Q: The target is 8-oxo-dGTP diphosphatase from Planctomycetia.

Target sequence: MPNRHEPSPPVHFPPGSPNPRGRRGVVAIILRENHFLVIRRSQFVSAPGLLCFAGGGIEAGESESEALVREMREELALEVLPGERVWQSVTAWGTQLAWWTAEIPAESTPVPNPAEVEEVLWLPASELRIRAGMLPSMPQFLDAWSAGHLKLPISPH

Starting minibinder: SDLLFAFYLPPPEQFKNAEELREQMKHFEEKHEEHIKFMKEDGISDETIERVTKQYNKLMKLFEKFLKEFEKQQQ

Predicted starting complex, target first:
């Protein structure tokens, strides 16, 4: 059955192609003790209840790293240190996503903004590979990582 | 971006009555207050807190419109 409020791509825009007029977003890859920071999306946003990494849209005049810092503050009450831009992808709507590593202090506790985030999970790669209910960008990320198109400080294998 | 973070409420069919909706609104308020408390304790700027509070206020307005519709159906 269809999910509530997942907008369809425009009829004349090929799915999965970059849209030059489309929005740009950032995605945070945060690792702690070989576990990824994963969020469950709230019921108030698109693709409600699905799992993804935290992130969001880049605002006018913002760099990718500035957007990353702002989104982590807003979504999770986290102060992050941006690492590297390790990958990019394009959503079915043509939104370009920049995937960045980010560091947090070891004792940091993410605190969900309930408008955007229902819960936080710390999951190892093995769980991400078998979990149902992931935003489509998540299996794309896992495939790219396994194929060597991006590097992280842990093995994809 | 609006495509990634557009706000809207679940379909009305997910709520049985106005009482259930009020309980969801109270739960949401409590979670918002907890999030704000942690942001302040961690030294997150007032500007960021204001942005989060604007999101919260938009959602509360949508909740209240929904509640009004339920109350009309019960008259």
């Amino acid at each position: 059955m269809p999910n509530r409020h997942e907008p369809s791509p425009p009829v004349h825009f090929p799915p999965g192609s970059p849209n030059p007029r489309g929005r740009r977003g950032v995605v945070a890859i945060i690792l702690r003790e070989n576990h990824f920071l994963v969020i469950r999306r709230s019921q108030f946003v698109s693709a409600p209840g699905l799992l993804c990494f935290a992130g969001g849209g880049i605002e006018a005049g913002e760099s990718e790293s500035e957007a990353l810092v702002r989104e982590m503050r807003e979504e999770l009450a986290l102060e992050v240190l941006p690492g590297e831009r390790v990958w990019q992808s394009v959503t079915a709507w043509g939104t370009q996503l920049a995937w960045w590593t980010a560091e947090i202090p070891a004792e940091s506790t993410p605190v969900p903004n309930p408008a955007e985030v229902e819960e936080v999970l710390w999951l190892p790669a093995s769980e991400l590979r078998i979990r149902a209910g992931m935003l489509p960008s998540m299996p794309q990320f896992l495939d790219a990582w396994s194929a060597g198109h991006l590097k992280l400080p842990i093995s994809p294998h | 971006s609006d495509l990634l973070f557009a706000f809207y409420l679940p379909p009305p069919e997910q709520f049985k009555n106005a009482e259930e909706l009020r309980e969801q609104m109270k739960h949401f308020e409590e979670k918002h207050e907890e999030h704000i408390k942690f942001m302040k304790e961690d030294g997150i700027s007032d500007e960021t807190i204001e942005r989060v509070t604007k999101q919260y206020n938009k959602l509360m307005k949508l909740f209240e419109k929904f509640l009004k519709e339920f109350e009309k159906q019960q008259q």

A: All structures and outcomes here are computed, not measured, and each effect comes from comparing predicted interfaces.

Q: Binder Gln55, in helix 2, hydrogen-bonds to the target's Asn113 and Glu116. If we swap in Q55H, does the binder hold on any differently?

A: Yes, it is predicted to lose some hold. Histidine still rests against Glu116 but makes neither hydrogen bond, which probably explains the drop. Gln55 stays.

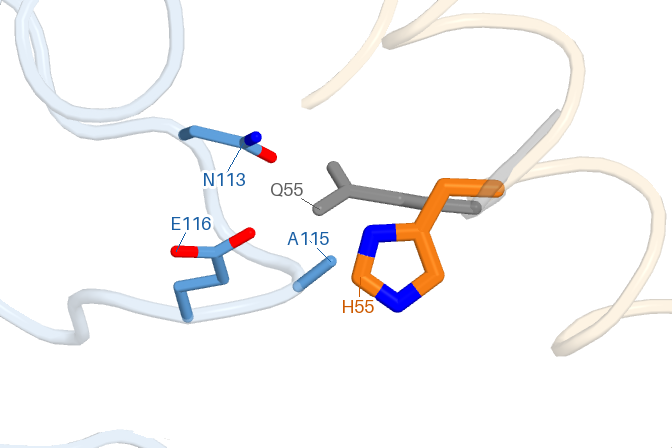
Q55H beside target Asn113 and Glu116, with the old side chain gray, the new one orange and target residues blue. These views use one predicted model apiece and draw its polar contacts as dashes; a bond that most other predictions lack is treated as absent in the text.

Q: Phe7, in the binder's opening loop, lies against target Phe44, Val45, Ala115 and Glu116. How does binding shift, if at all, with F7Y?

A: Predicted binding hardly shifts, so Phe7 stays. Tyrosine gains a hydrogen bond to Glu116 but leaves Phe44 and Ala115, and these effects may cancel.

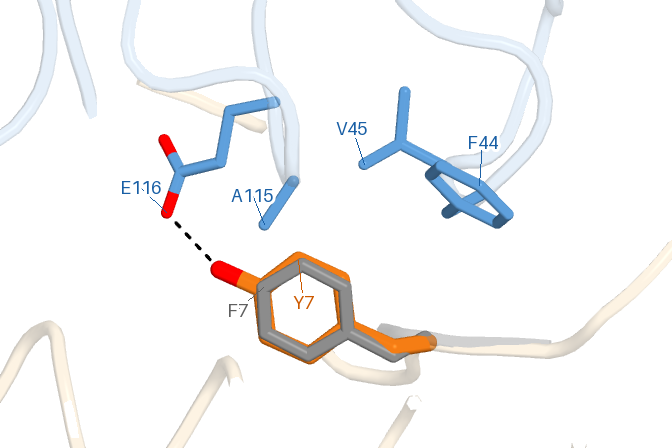
F7Y with target Phe44, Val45, Ala115 and Glu116.

Q: Binder Phe28 touches target Phe44, Pro114 and Ala115, binder Lys31 meets that same proline, and binder Thr48 meets target Arg73 and Glu74. Do F28L, K31W and T48D together weaken or strengthen binding?

A: They greatly weaken it in the prediction, leaving no reliable pose, and are dropped. Aspartate near Glu74 could be repelled, but no single substitution can be blamed.

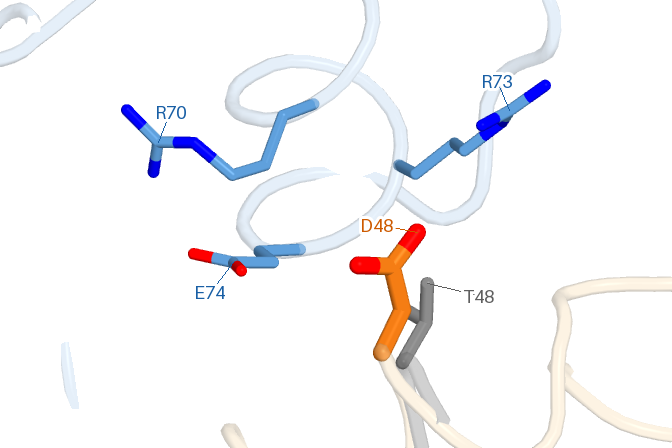
T48D overlaid on the earlier pose, near target Arg70, Arg73 and Glu74.

Q: Binder His35, in helix 1, hydrogen-bonds to the target backbone at Glu74, Val111 and Pro112. Suppose we introduce H35T. What happens?

A: Predicted binding falls sharply, and the binder cannot be placed with confidence. Threonine is probably too short to bridge these two stretches of the target.

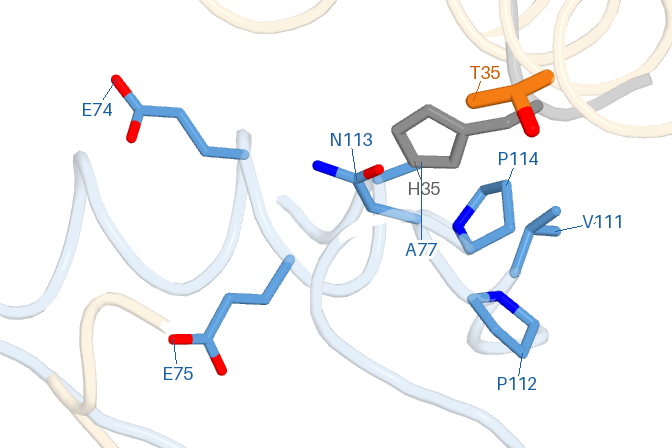
H35T overlaid on the earlier pose, near target Glu74, Val111 and Pro112.

Q: Binder Leu9 contacts target Arg4 and Phe44, binder Lys31 touches target Pro114, and binder Arg51 forms salt bridges with target Glu59 and Glu74. With L9V, K31E and R51Q, does the hold change?

A: Yes, the modelled hold is far weaker and the pose uncertain. Losing the salt bridges is a plausible cause, though this step doesn't isolate it.

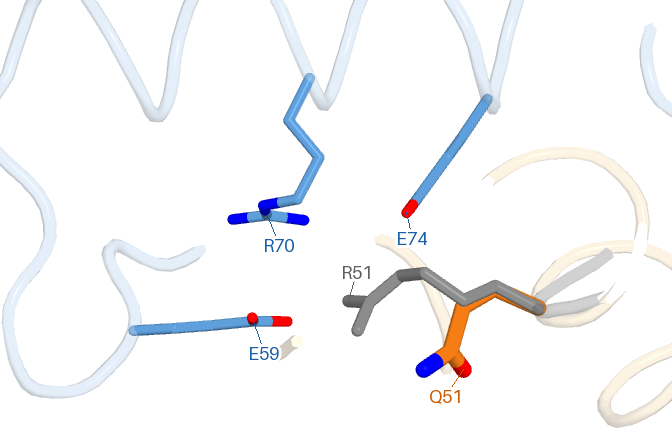
R51Q overlaid on the earlier pose, near target Glu59, Arg70 and Glu74.

Q: How does binding shift when R51N alone replaces that salt-bridging arginine in helix 2?

A: It is predicted to shift downward. Asparagine only grazes target Glu74, both salt bridges vanish, and binder His35 loses its bond to the Glu74 backbone. A short, neutral side chain seems a poor partner for the two glutamates.

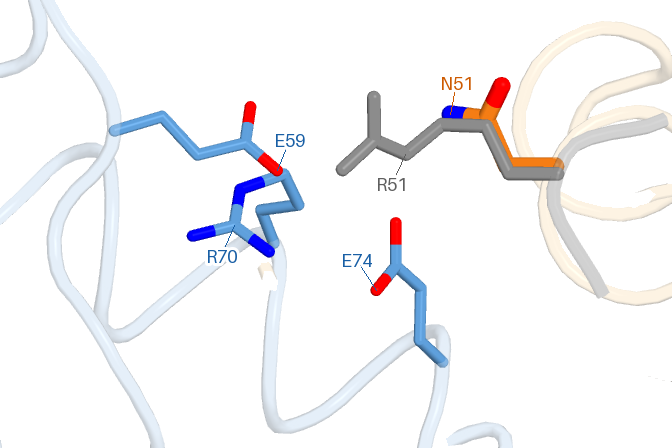
R51N with target Glu59, Arg70 and Glu74.

Q: Binder Tyr8 touches target Arg4, Val45 and Ser46 and bonds to the backbone of target Phe44 and Val45. Binder Gln14 brushes target Gln43, and binder Ile44 lies against target Arg73, Ala77 and Glu79. Do Y8L, Q14N and I44E weaken or strengthen binding?

A: Together they weaken predicted binding. Leucine keeps the Phe44 bond but loses Arg4 and Val45, asparagine gains a hydrogen bond to Gln43, and glutamate sits near the like-charged Glu79. Lost packing and repulsion may both contribute.

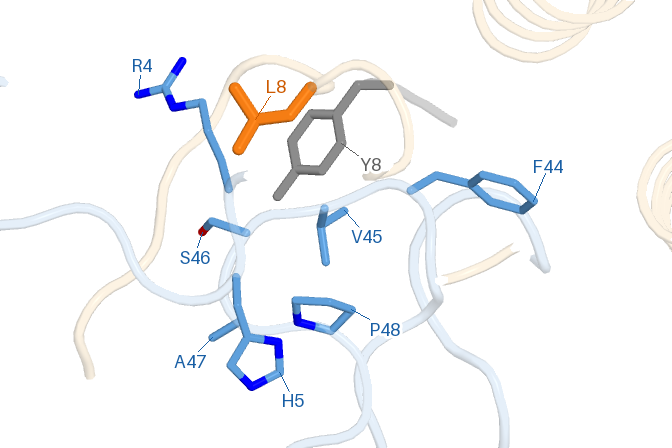
Y8L with target Arg4, Phe44, Val45 and Ser46.

Q: Suppose I44R alone replaces that loop isoleucine beside target Arg73, Ala77 and Glu79. What happens?

A: Computed binding decreases steeply, with no dependable pose. Arginine could in principle pair with Glu79, but it also brings bulk and positive charge toward Arg73. A compact hydrophobic residue may suit this spot better.

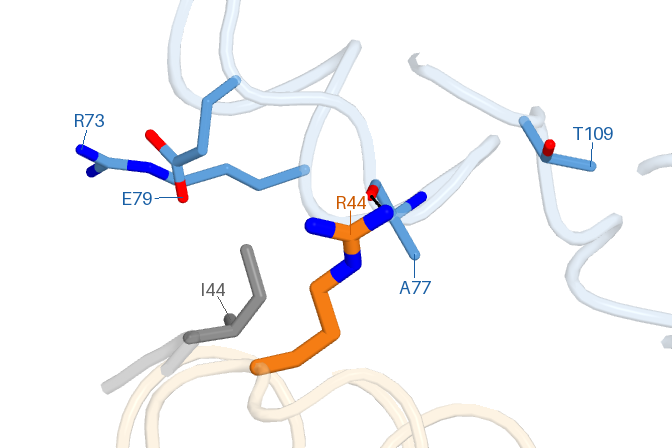
I44R with target Arg73, Ala77 and Glu79.

Q: If R51V replaces the binder's arginine at target Glu59 and Glu74, is the hold any different?

A: Yes, much of the predicted hold is lost, and no trustworthy pose emerges. Valine lacks the charge and reach these acids seem to need, and its branching may also suit the helix poorly.

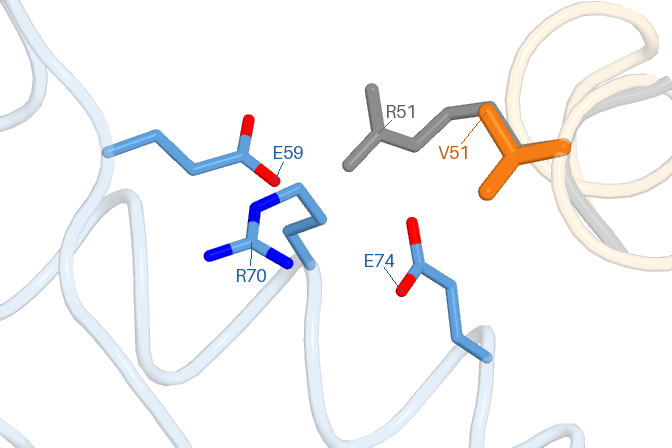
R51V overlaid on the earlier pose, near target Glu59, Arg70 and Glu74.

Q: Binder Phe28, in helix 1, covers target Phe44, Pro114 and Ala115. How does binding shift with F28M?

A: Downward, in the prediction, and the placement becomes uncertain. Methionine is hydrophobic too, but its flexible chain may fit this patch less snugly.

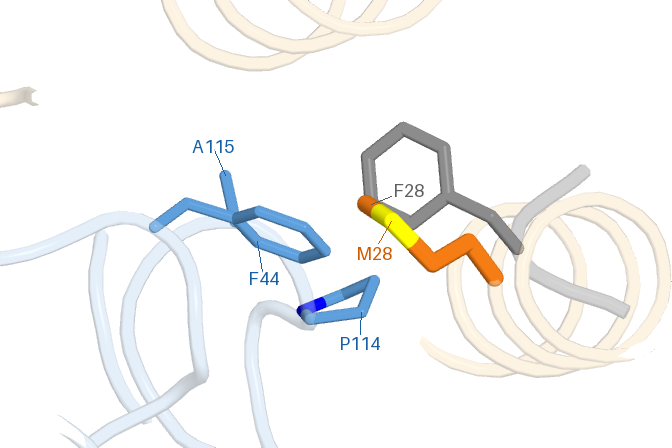
F28M with target Phe44, Pro114 and Ala115.

Q: Leu3, in the binder's opening loop, only skims target Ser46. Does L3T weaken or strengthen binding?

A: It weakens modelled binding. Threonine makes glancing contact with target Arg41 and Ser46, which doesn't explain the loss.

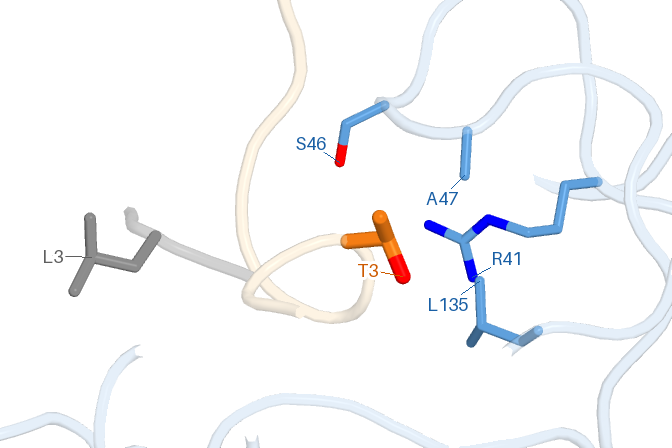
L3T near target Arg41 and Ser46, with the old binder overlaid on the new pose.

Q: Suppose R51K puts lysine where the binder's arginine pairs with target Glu59 and Glu74. What happens?

A: Predicted binding stays put. Lysine keeps both salt bridges, suggesting that a long, positive side chain is what matters. The starting sequence remains the best design so far.

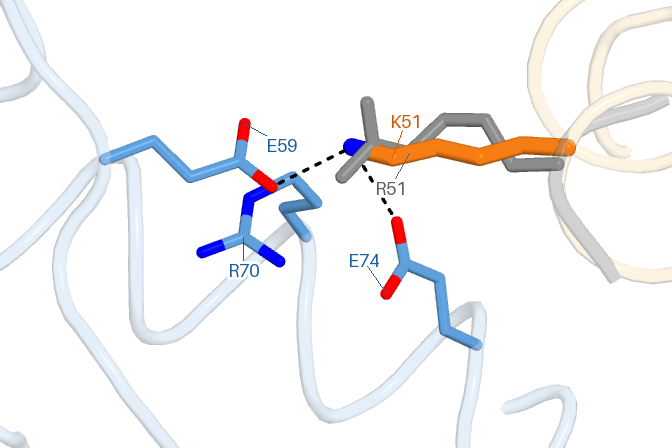
R51K with target Glu59, Arg70 and Glu74.

Q: If Q55W replaces the binder glutamine bonded to target Asn113 and Glu116, does the hold change?

A: Yes, it is expected to be far weaker, and the pose is unresolved. Tryptophan's rigid bulk probably fits badly at this polar site.

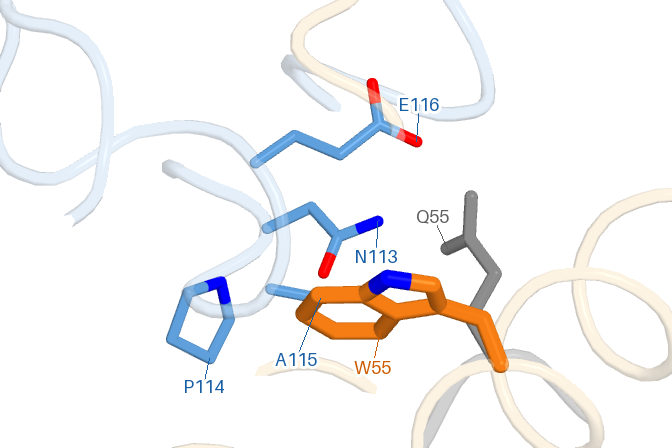
Q55W overlaid on the earlier pose, near target Asn113 and Glu116.

Q: Besides bonding to the backbone of target Glu74, Val111 and Pro112, binder His35 nestles against target Leu76, Ala77 and Asn113. How does binding shift with H35Y?

A: Predicted binding shifts upward, making this the best design so far. Tyrosine bonds to the target backbone at Glu74, Leu76 and Ala77 and lies along target Val111 through Pro114, although binder Met39 loses touch with Ala77. The longer ring likely spans the gap better, consistent with the loss for short threonine.

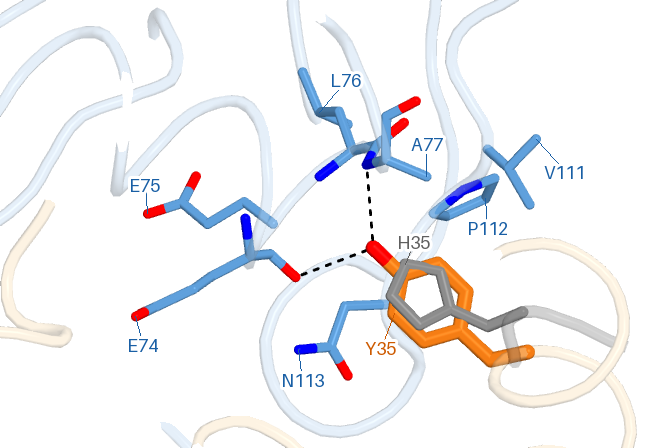
H35Y with target Glu74, Leu76, Ala77, Val111 and Pro112.

Q: With H35Y carried forward, binder loop residue Asn17 has no consistent target contact. Does N17Q weaken or strengthen binding?

A: It weakens computed binding and is dropped. Glutamine has no steady partner either, so the contacts offer no explanation.

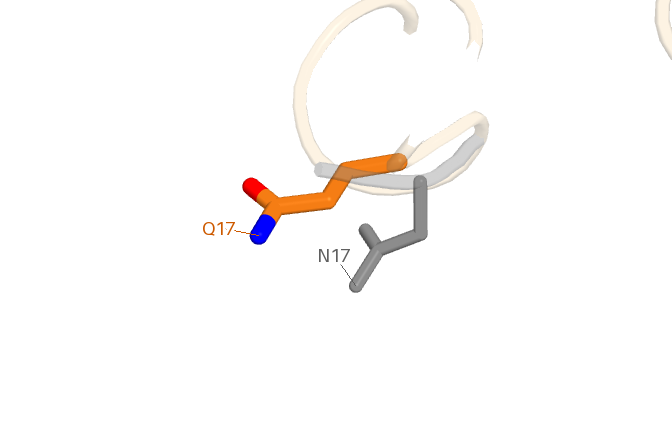
N17Q, with no target residue close enough to draw.

Q: Binder Leu3 now touches target Val45, binder Phe7 meets target Phe44, Val45, Ala115 and Glu116, and binder Arg51 pairs with target Glu59 and Glu74. What happens with L3V, F7Y and R51I?

A: Predicted binding decreases greatly, with no reliable pose, so none is kept. The earlier neutral replacements of Arg51 make R51I the likeliest cause, but this step can't separate the three.

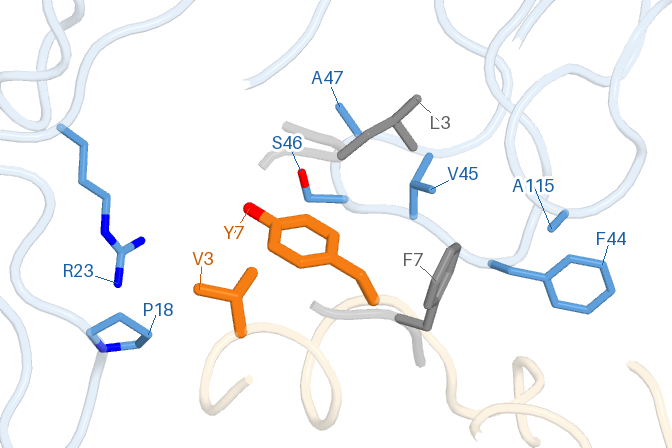
F7Y and L3V overlaid on the earlier pose, near target Phe44, Val45 and Ala115.

Q: Binder Gln24, in helix 1, has no steady contact, binder Phe28 covers target Phe44, Pro114 and Ala115, and binder Gln55 bonds to target Asn113 and Glu116. With Q24A, F28L and Q55K, is the hold different?

A: Yes, the binder is predicted to hold on better, and all three join H35Y in the best design so far. Alanine grazes Phe44, leucine covers the same patch as before, and lysine forms a salt bridge with target Glu74, despite nearby target Arg70.

The pose also moves: binder Gln14 engages target Gln43 and Pro48, while binder Phe7 leaves target Phe44, Val45 and Ala115. The added salt bridge may help, but the gain belongs to the set.

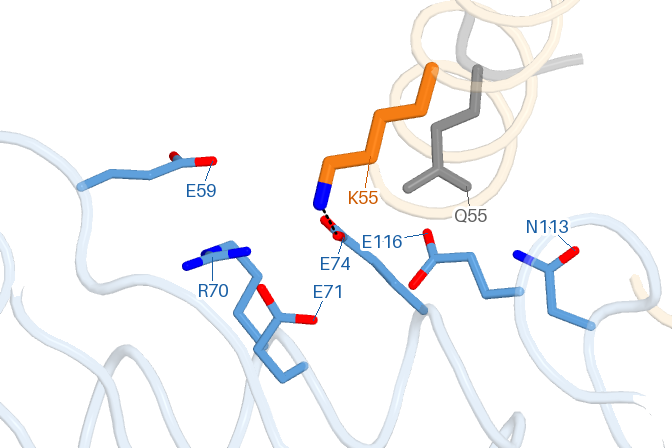
Q55K with target Arg70, Glu74, Asn113 and Glu116.

Q: Binder Thr48, in helix 2, rests against target Arg73. How does binding shift with T48Y?

A: Sharply downward in the prediction, so Thr48 stays. Tyrosine touches target Arg70 and Arg73 and hydrogen-bonds to the latter, which hardly explains a loss. The pose changes, however, so accommodating the ring may disturb the fit elsewhere.

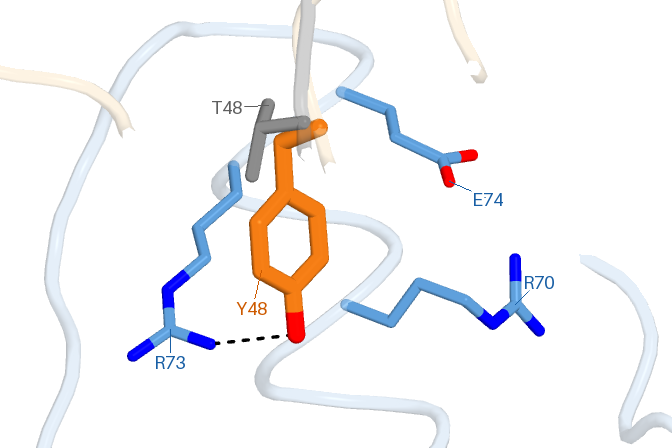
T48Y with target Arg70, Arg73 and Glu74.

Q: Which design is best overall?

A: The one carrying Q24A, F28L, H35Y and Q55K. It is predicted to bind far better than the start, with a confidently modelled interface.

Final sequence: SDLLFAFYLPPPEQFKNAEELREAMKHLEEKHEEYIKFMKEDGISDETIERVTKKYNKLMKLFEKFLKEFEKQQQ

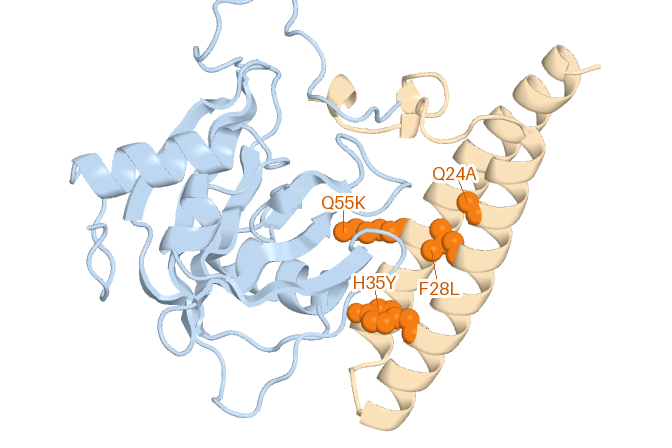
The final complex, with the target pale blue, the binder pale orange and side chains that differ from the start as orange spheres.

Q: What does this target want from a binder?

A: The predictions favor long, positive side chains facing target Glu59 and Glu74: arginine or lysine at binder position 51 and, at least alongside Q24A and F28L, lysine at 55. At binder position 35 they favor tyrosine, which reaches the target backbone at Ala77 while lying along Val111 to Pro114. They also favor hydrophobic cover around target Phe44 and Ala115, supplied by binder Leu28, Leu59 and Phe63, though the last two are never varied.

On the binder, they argue against neutral residues at 51, a short side chain at 35, histidine or tryptophan at 55, tyrosine at 48, methionine at 28 and charge at 44. Even loop positions with little contact, such as 3 and 17, can cost predicted binding when changed.